# A helix and a sheet against FtsE

A tyrosine on a surface loop of FtsE is the landmark of this site, touched by both the helix and the sheet of a 63-residue minibinder. FtsE, the target, is an ATP-binding protein of bacterial cell division. All structures and binding effects described here come from computational prediction, not from experiment.

Target sequence: MIKIKNLTHYYNNDKAIDDISLNINSGEFISFIGESGSGKSTLLSILSTLLKPTSGDVYFNNLNYTDILNIDKFRKENIGFIFQFHYLINYLTVKENIKLANKRVKDEEIKNLLSTLGIENLIDKYPNEISGGQRQRVAIARALINNPKVIFADEPTGNLDSNNSLKVFKLFKKLSKKGTTIIVATHDKNLAKMANKIYELKDGKIDEKII

Starting binder: SREFEIQALRHKLMAKQIIEYLKDRPEVDVIRLEAGPYTLIVRREGGGFKVVVSDKDNEVELN

Co-folded model of the target and the binder:
């Protein structure tokens, strides 16, 4: 699904990504681990098309990222991104927040997605009426509503307690088993073990595949 | 800072969705969104939209 060839990125004179080559297959659940400053966030930004690398190539199903004609449409159709922070608009309901990703989606489709996330009863609630763990699941629903082929998640549980963090990673495992490709960056080595493959990043390099 | 710039890029995804929402709501001039240390402001300005991301110490305008 995603091919990475000799990927390097500099922020000025600082080499943040240093010659990464890696293949990610469809339906894989991948965890990237590493210390702060290891390159995880930069890597996810490049792979999700938010950041153009200094050199190297990234391919999505044999399409080079440099050949994408409409990047906004490509992201909307193929990519879901789950942030560390939920970014819900407080004066919009759960339903209205999800419709930010697709205003044409039917209410029944939203209800079905929220049901798979265990929060169908929250559809008409506002973000300040629900817990932080519930808010993060709403943000996940917004990322999923367009049926993306790949999901990137950067520290998706960094603001959650351990019980809610486990629920999010169990959801990722379930989505991966249904064919969605999941790519997660996390500090939590125990949660990272739920992935099919774990890669450790150090100084912008893949140091070793742990599984 | 480098971390701020990385996180500011992530706000582009939300800003795009907010701009589409504002296009359907001409009575709304600004949406302010706070999450953790970051503030995202999308403001109707001069026939277009201005997008600003800030934290305690930094601010950047996004395209």
């Amino acid at each position: 699904m995603i091919k990475i060839k000799n990927l390097t990125h500099y922020y000025n004179n600082d080499k943040a990504i240093d010659d990464i080559s890696l293949n990610i297959n469809s339906g894989e659940f991948i965890s990237f681990i590493g210390e702060s400053g290891s390159g995880k966030s930069t890597l996810l930004s490049i792979l999700s098309t938010l950041l153009k690398p200094t050199s190297g190539d990234v391919y999505f199903n044999n399409l080079n990222y440099t050949d994408i004609l409409n990047i906004d449409k490509f992201r909307k159709e193929n990519i879901g991104f789950i942030f560390q922070f939920h970014y819900l608009i407080n004066y919009l309901t759960v339903k209205e927040n999800i419709k930010l990703a697709n205003k044409r989606v039917k209410d029944e489709e939203i209800k079905n997605l929220l049901s798979t996330l265990g929060i169908e009863n929250l559809i008409d609630k506002y973000p300040n009426e629900i817990s932080g763990g519930q808010r993060q699941r709403v943000a996940i629903a917004r990322a999923l509503i367009n049926n993306p082929k790949v999901i990137f998640a950067d520290e998706p549980t960094g603001n959650l307690d351990s019980n809610n963090s486990l629920k999010v990673f169990k959801l990722f495992k379930k989505l991966s088993k249904k064919g969605t490709t999941i790519i997660v960056a996390t500090h939590d080595k125990n949660l990272a073990k739920m992935a099919n493959k774990i890669y450790e990043l150090k100084d912008g390099k893949i140091d070793e595949k742990i599984i | 800072s480098r971390e701020f710039e990385i996180q500011a890029l992530r706000h582009k995804l939300m800003a795009k969705q907010i701009i589409e929402y504002l296009k359907d709501r001409p009575e709304v001039d600004v949406i302010r969104l706070e999450a953790g240390p970051y503030t995202l402001i999308v403001r109707r300005e001069g026939g277009g939209f201005k997008v600003v991301v800030s934290d305690k110490d930094n601010e950047v305008e996004l395209n």

The landmark is target Y87, whose loop also carries F83, F85, I89 and Y91. The binder's helix runs from target Y11 and D14, past L50, L51 and D154, to L100 and K103. Each variant is built on, and compared with, the best design so far, called the incumbent.

## The sheet edge and the start of the helix

I31V shortens a residue in the binder's first strand that rests against target Y91. Predicted engagement of the target persists essentially unchanged. The valine touches target I89 instead, so one small hydrophobic contact seems to substitute for another. The starting design remains the incumbent.

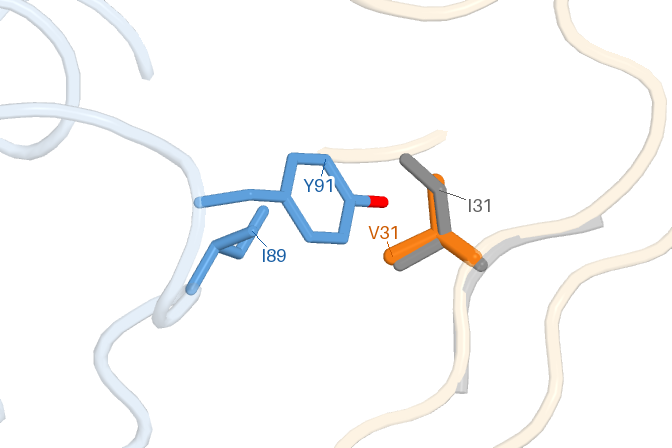
I31V beside target I89 and Y91, with the old side chain in gray, the new one in orange and target residues in blue. Only one of the repeated predictions is pictured each time, with dashes for its possible hydrogen bonds; the discussion ignores those that don't recur across predictions.

R2K, I6A and H11K change the helix together. Binder R2 forms a salt bridge with target D14, R2 and I6 both lean on target Y11, and binder H11 hydrogen-bonds to target Y87. The model reports impaired binding. K11 keeps the hydrogen bond, but K2 touches D14 without the salt bridge, and A6 only grazes the target. A looser grip at the start of the helix is a plausible cause, and the mutations are dropped.

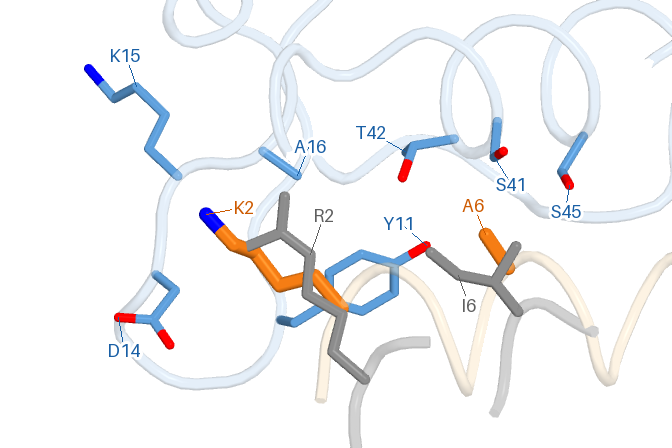
R2K and I6A near target Y11, D14, S41 and S45.

The next variant combines I6M, R10W and A35F. Binder I6 contacts target Y11, and A35 lies against target F85 and Y87. Binder R10 pairs with target D154 and hydrogen-bonds to S45 and the S41 backbone. The set is predicted to be detrimental to binding. M6 shifts to target S41 and T42, and F35 loses F85. W10 reaches target L50, F81 and F83 and still bonds to S45, but cannot form the salt bridge. Added bulk may be poor compensation for that charge pair, though no mutation is tested alone. The incumbent stays.

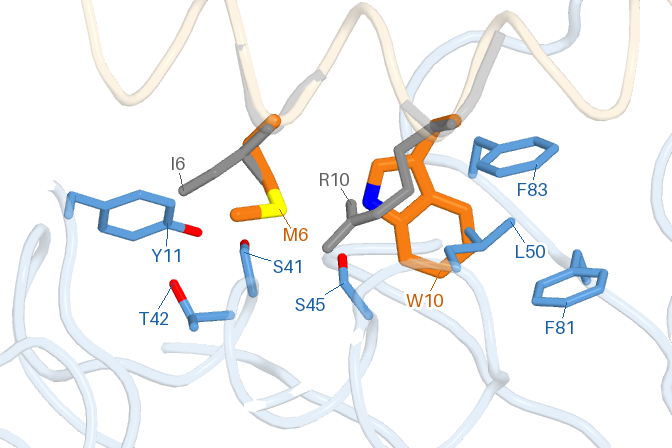
R10W and I6M among target Y11, S41, T42, S45, L50, F81 and F83.

## The middle of the helix

Q7E, L13Y and K23E come as a group. Binder Q7 just brushes target S41, L13 sits on the hydrophobic patch of target L50, F81 and F83, and K23 has no stable partner. This variant's computed binding is stronger than the incumbent's. E7 lies against target F85 and hydrogen-bonds to Y87, Y13 covers the same patch as the leucine, and E23 stays free. Binder R2 gains a hydrogen bond to the backbone of target G37, while R10 loses those to S41 and S45. The new link to the aromatic loop and the larger ring may both help. All three mutations are carried forward.

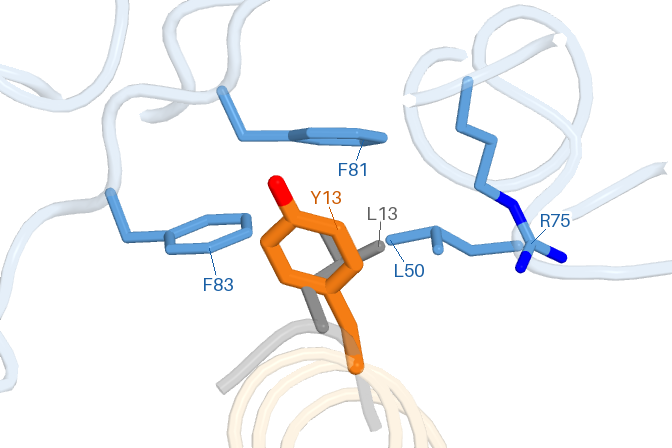
L13Y against target L50, R75, F81 and F83.

Q17L alters a single binder residue, which contacts target L100. Modelled engagement of the target intensifies. The leucine has the same partner, so the gain probably lies in the quality of the contact: a hydrocarbon side chain suits a neighbouring leucine better than an amide, which gives up water when buried. This variant becomes the incumbent.

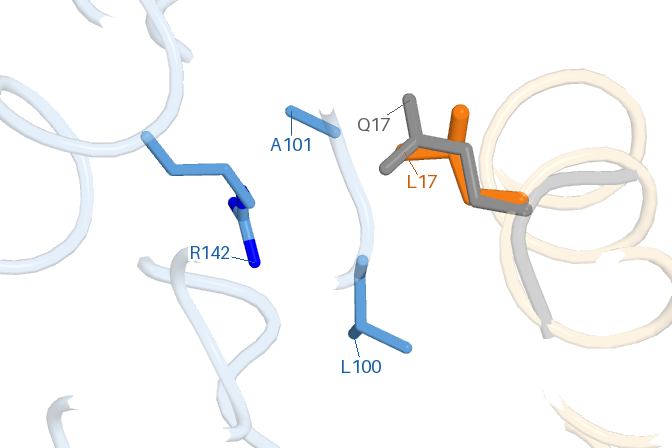
Q17L near target L100, A101 and R142.

L9F, L17R and L33F replace three binder leucines. L9 touches target L50 and L51, L17 touches L100, and L33 touches Y87 and I89. The model's verdict is severely impaired binding. F9 retains only L51, while R17 and F33 keep their partners. A charge beside target L100 and rings where leucines fitted could each contribute, and none is kept.

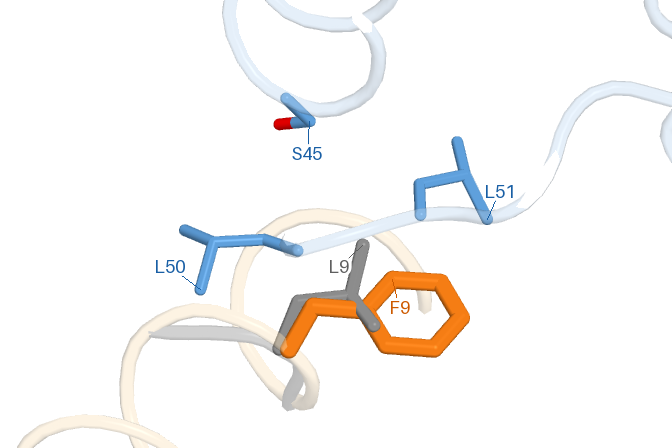
L9F beside target S45, L50 and L51.

L9D, I31R and A35M span helix and sheet. Binder L9 rests on target L50 and L51, I31 on I89 and Y91, and A35 on F85 and Y87. The combination is predicted to be highly detrimental. D9 hardly reaches the target leucines, R31 hydrogen-bonds to Y91 but leaves I89, and M35 loses F85. Each surrenders nonpolar contact, the likely shared cost, and the incumbent stands.

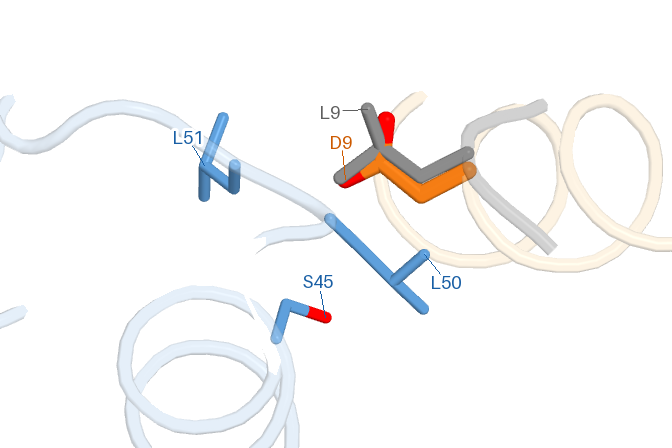
L9D facing target S45, L50 and L51.

## The margins of the interface

E27K reverses a charge in a binder loop that has no lasting contact with the target. Its predicted binding is on par with the incumbent's. The lysine finds no partner either, which probably explains the indifference. E27 is retained.

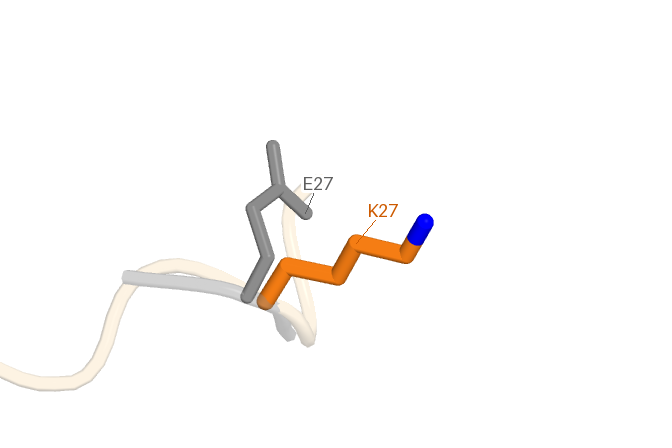
E27K, with no target residue close enough to be drawn.

R2E, E5I and L9E affect the first turns of the helix. Binder R2 engages target Y11, D14, A16 and the G37 backbone, E5 leans on Y11, and L9 on L50 and L51. Computed engagement of the target wanes sharply. E2 puts a negative charge near target D14, I5 makes no stable contact, and E9 only skims L50. Repulsion in place of a salt bridge, together with lost hydrophobic packing, probably loosens this end. The variant is set aside.

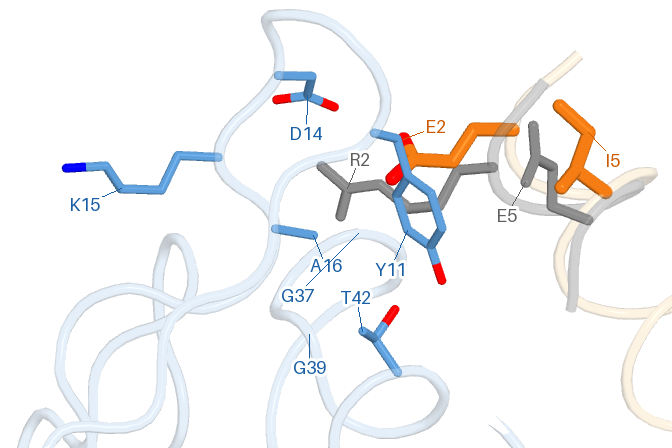
R2E and E5I near target Y11, D14, A16 and G37.

A15S, R32K and V53L arrive together. Binder A15 and V53 make no consistent contact with the target, and R32 hydrogen-bonds to target Y91 through its backbone. The model indicates improved binding. K32 keeps that bond, which needs no particular side chain, and S15 and L53 remain out of contact. Elsewhere, binder E7 gains packing on target F85, Y13 trades F83 for R75, and P37 leaves F85. These shifts do not clearly explain the gain. All three mutations enter the incumbent.

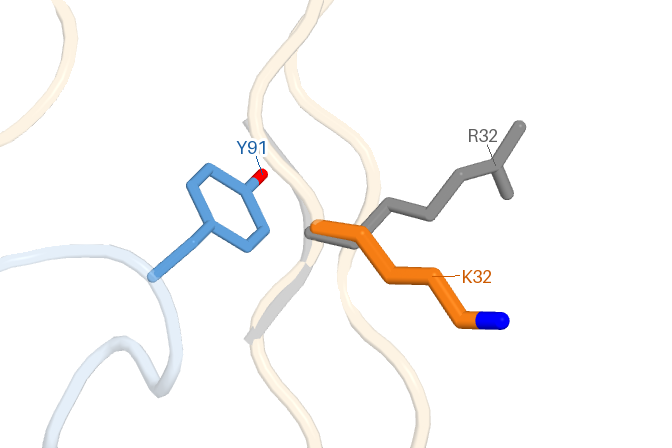
R32K beside target Y91.

## Along the helical face

R10I, Y13V and I18W change the centre of the helix. Binder R10 pairs with target D154 and touches F83 and Y87, Y13 covers target L50, R75 and F81, and I18 contacts I89. Together they are predicted to be very harmful to binding. I10 keeps the aromatic neighbours without the salt bridge, V13 loses F81, and W18 adds L100. Binder M14 also slips from target Y87 and R142 to F83. The lost charge pair and thinner cover of the patch plausibly outweigh the added contacts. The incumbent is unchanged.

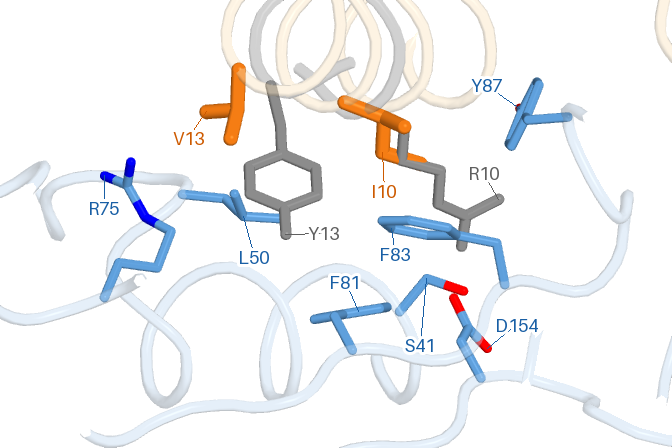
R10I and Y13V among target L50, R75, F81, F83, Y87 and D154.

D24W replaces a binder aspartate that forms a salt bridge with target K103. The modelled binding of this variant is about level with the incumbent's. The tryptophan lies against K103 with no charge pairing. Salt bridges at the rim compete with water, so this one may be worth little, or the ring's packing may offset its loss. D24 stays.

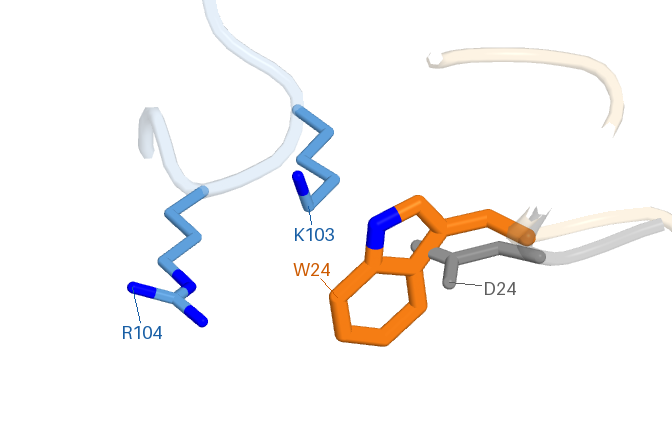
D24W near target K103 and R104.

R2I, M14D and E20Y are spread along the helix. Binder R2 bridges to target D14, M14 lies on target Y87 and R142, and E20 bridges to K76 and touches K103. Predicted engagement falls steeply. No reliable pose emerges, so the new contacts are unknown. Removing charged partners at both ends and putting a carboxylate in the middle could account for this, and none of the mutations is adopted.

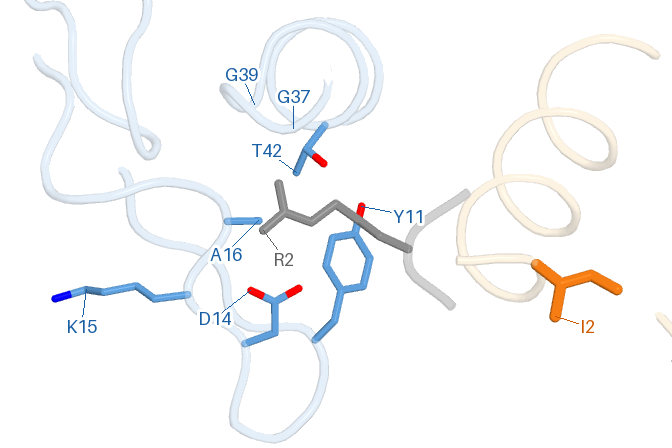
R2I near target Y11, D14 and G37, with the variant laid onto the earlier design's pose.

Y21P changes a helical binder residue whose ring lies on target L92 and L100. The model returns greatly impaired binding. It cannot place this variant with confidence. Proline removes the ring and lacks the backbone NH that a helix needs, so lost packing and a distorted helix are both possible causes. Y21 is retained.

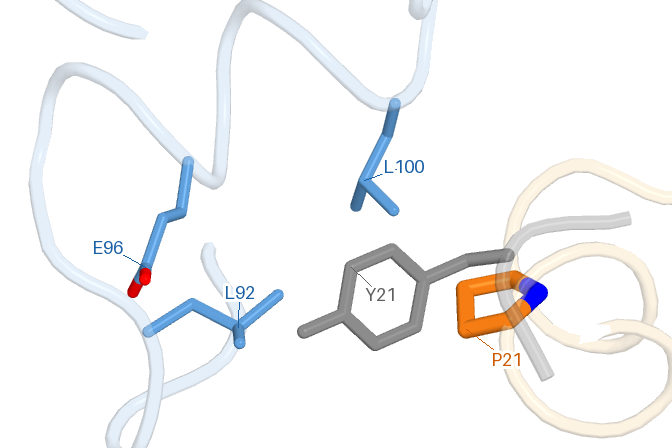
Y21P near target L92, E96 and L100.

## The aromatic loop and the hydrophobic patch

L33F now appears alone, at the binder strand position that contacts target Y87 and I89. It is predicted to be detrimental to binding. F33 touches the same residues, but binder Y38 loses its contact with target F85. The larger ring may nudge the sheet away from the loop, and the leucine stays.

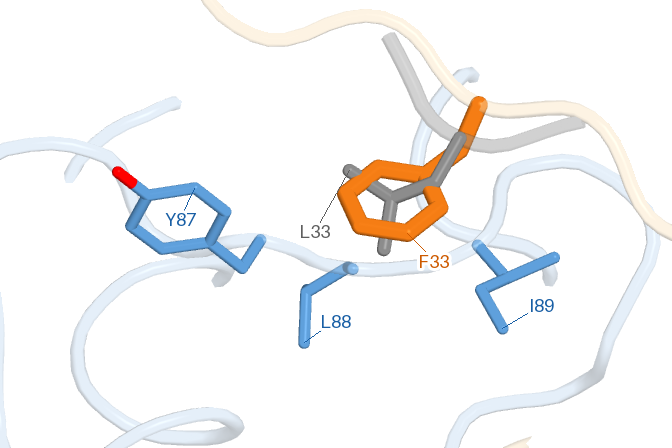
L33F against target Y87, L88 and I89.

L9F, R10N and K16N follow. Binder L9 touches target L50 and L51, R10 pairs with D154, and K16 pairs with D72 while lying near the like-charged R75. This variant's computed binding is far weaker than the incumbent's. F9 again misses L50, N10 hydrogen-bonds to target S45 but leaves D154, and N16 scarcely reaches D72 or R75. The short, neutral amides probably cannot replace the salt bridges, although F9 may share the blame. The set is discarded.

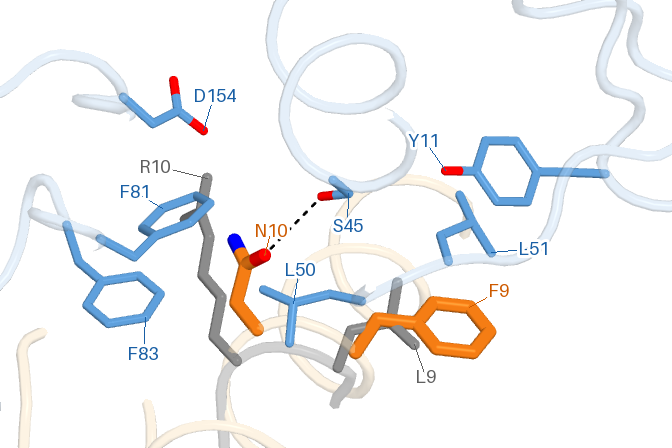
R10N and L9F near target S45, L50, L51, F83 and D154.

E5L, E7Q and Y13V form another helical group. Binder E5 leans on target Y11, E7 touches F85 and hydrogen-bonds to Y87, and Y13 spans L50, R75 and F81. Modelled engagement of the target drops markedly. L5 keeps Y11 and Q7 keeps the hydrogen bond, but Q7 loses F85 and V13 reaches only L50. Valine appears too short for the patch and is also a poor helix former, though its effect is never isolated. The incumbent holds.

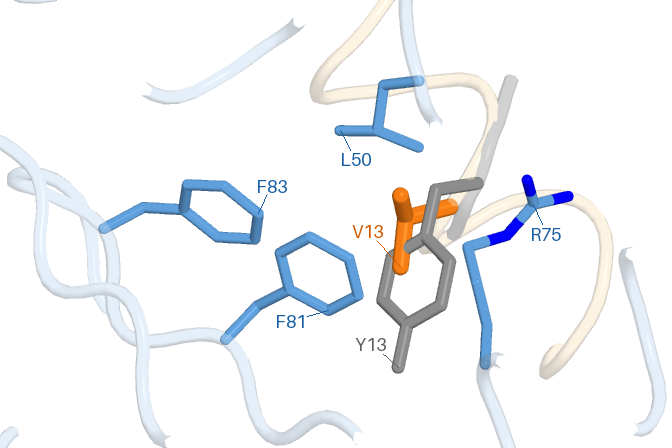
Y13V facing target L50, R75, F81 and F83.

## The whole interface

The best design carries Q7E, L13Y, A15S, Q17L, K23E, R32K and V53L. It is predicted to bind far better than the starting design, with a confidently modelled interface.

Final binder: SREFEIEALRHKYMSKLIIEYLEDRPEVDVIKLEAGPYTLIVRREGGGFKVVLSDKDNEVELN

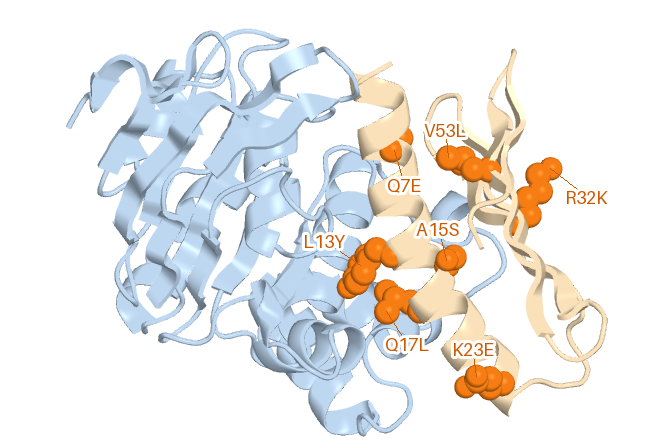
The final complex, with the target in pale blue, the binder in pale orange and the side chains that differ from the start as orange spheres.

Against FtsE, the predictions favor a hydrophobic helical face flanked by matched charges. Single mutations give the clearest guidance, all in binder numbering: leucine over glutamine at 17 beside target L100, tyrosine over proline at 21, and leucine over phenylalanine at 33 against target Y87 and I89.

Grouped mutations support the rest less directly. They favor leucine at binder position 9 for target L50 and L51, a large side chain such as tyrosine at 13 for the patch around F81, and glutamate at 7, methionine at 14 and alanine at 35 around Y87. They also favor arginine at 2 for target D14, arginine at 10 for D154, and lysine at 16 for D72. Binder positions 24, 27 and 31 tolerate the single changes tried.

The models argue against acids at binder positions 2, 9 and 14, a charge at 17, valine at 13, proline in the helix, and bulkier residues where the sheet meets the target's aromatic loop.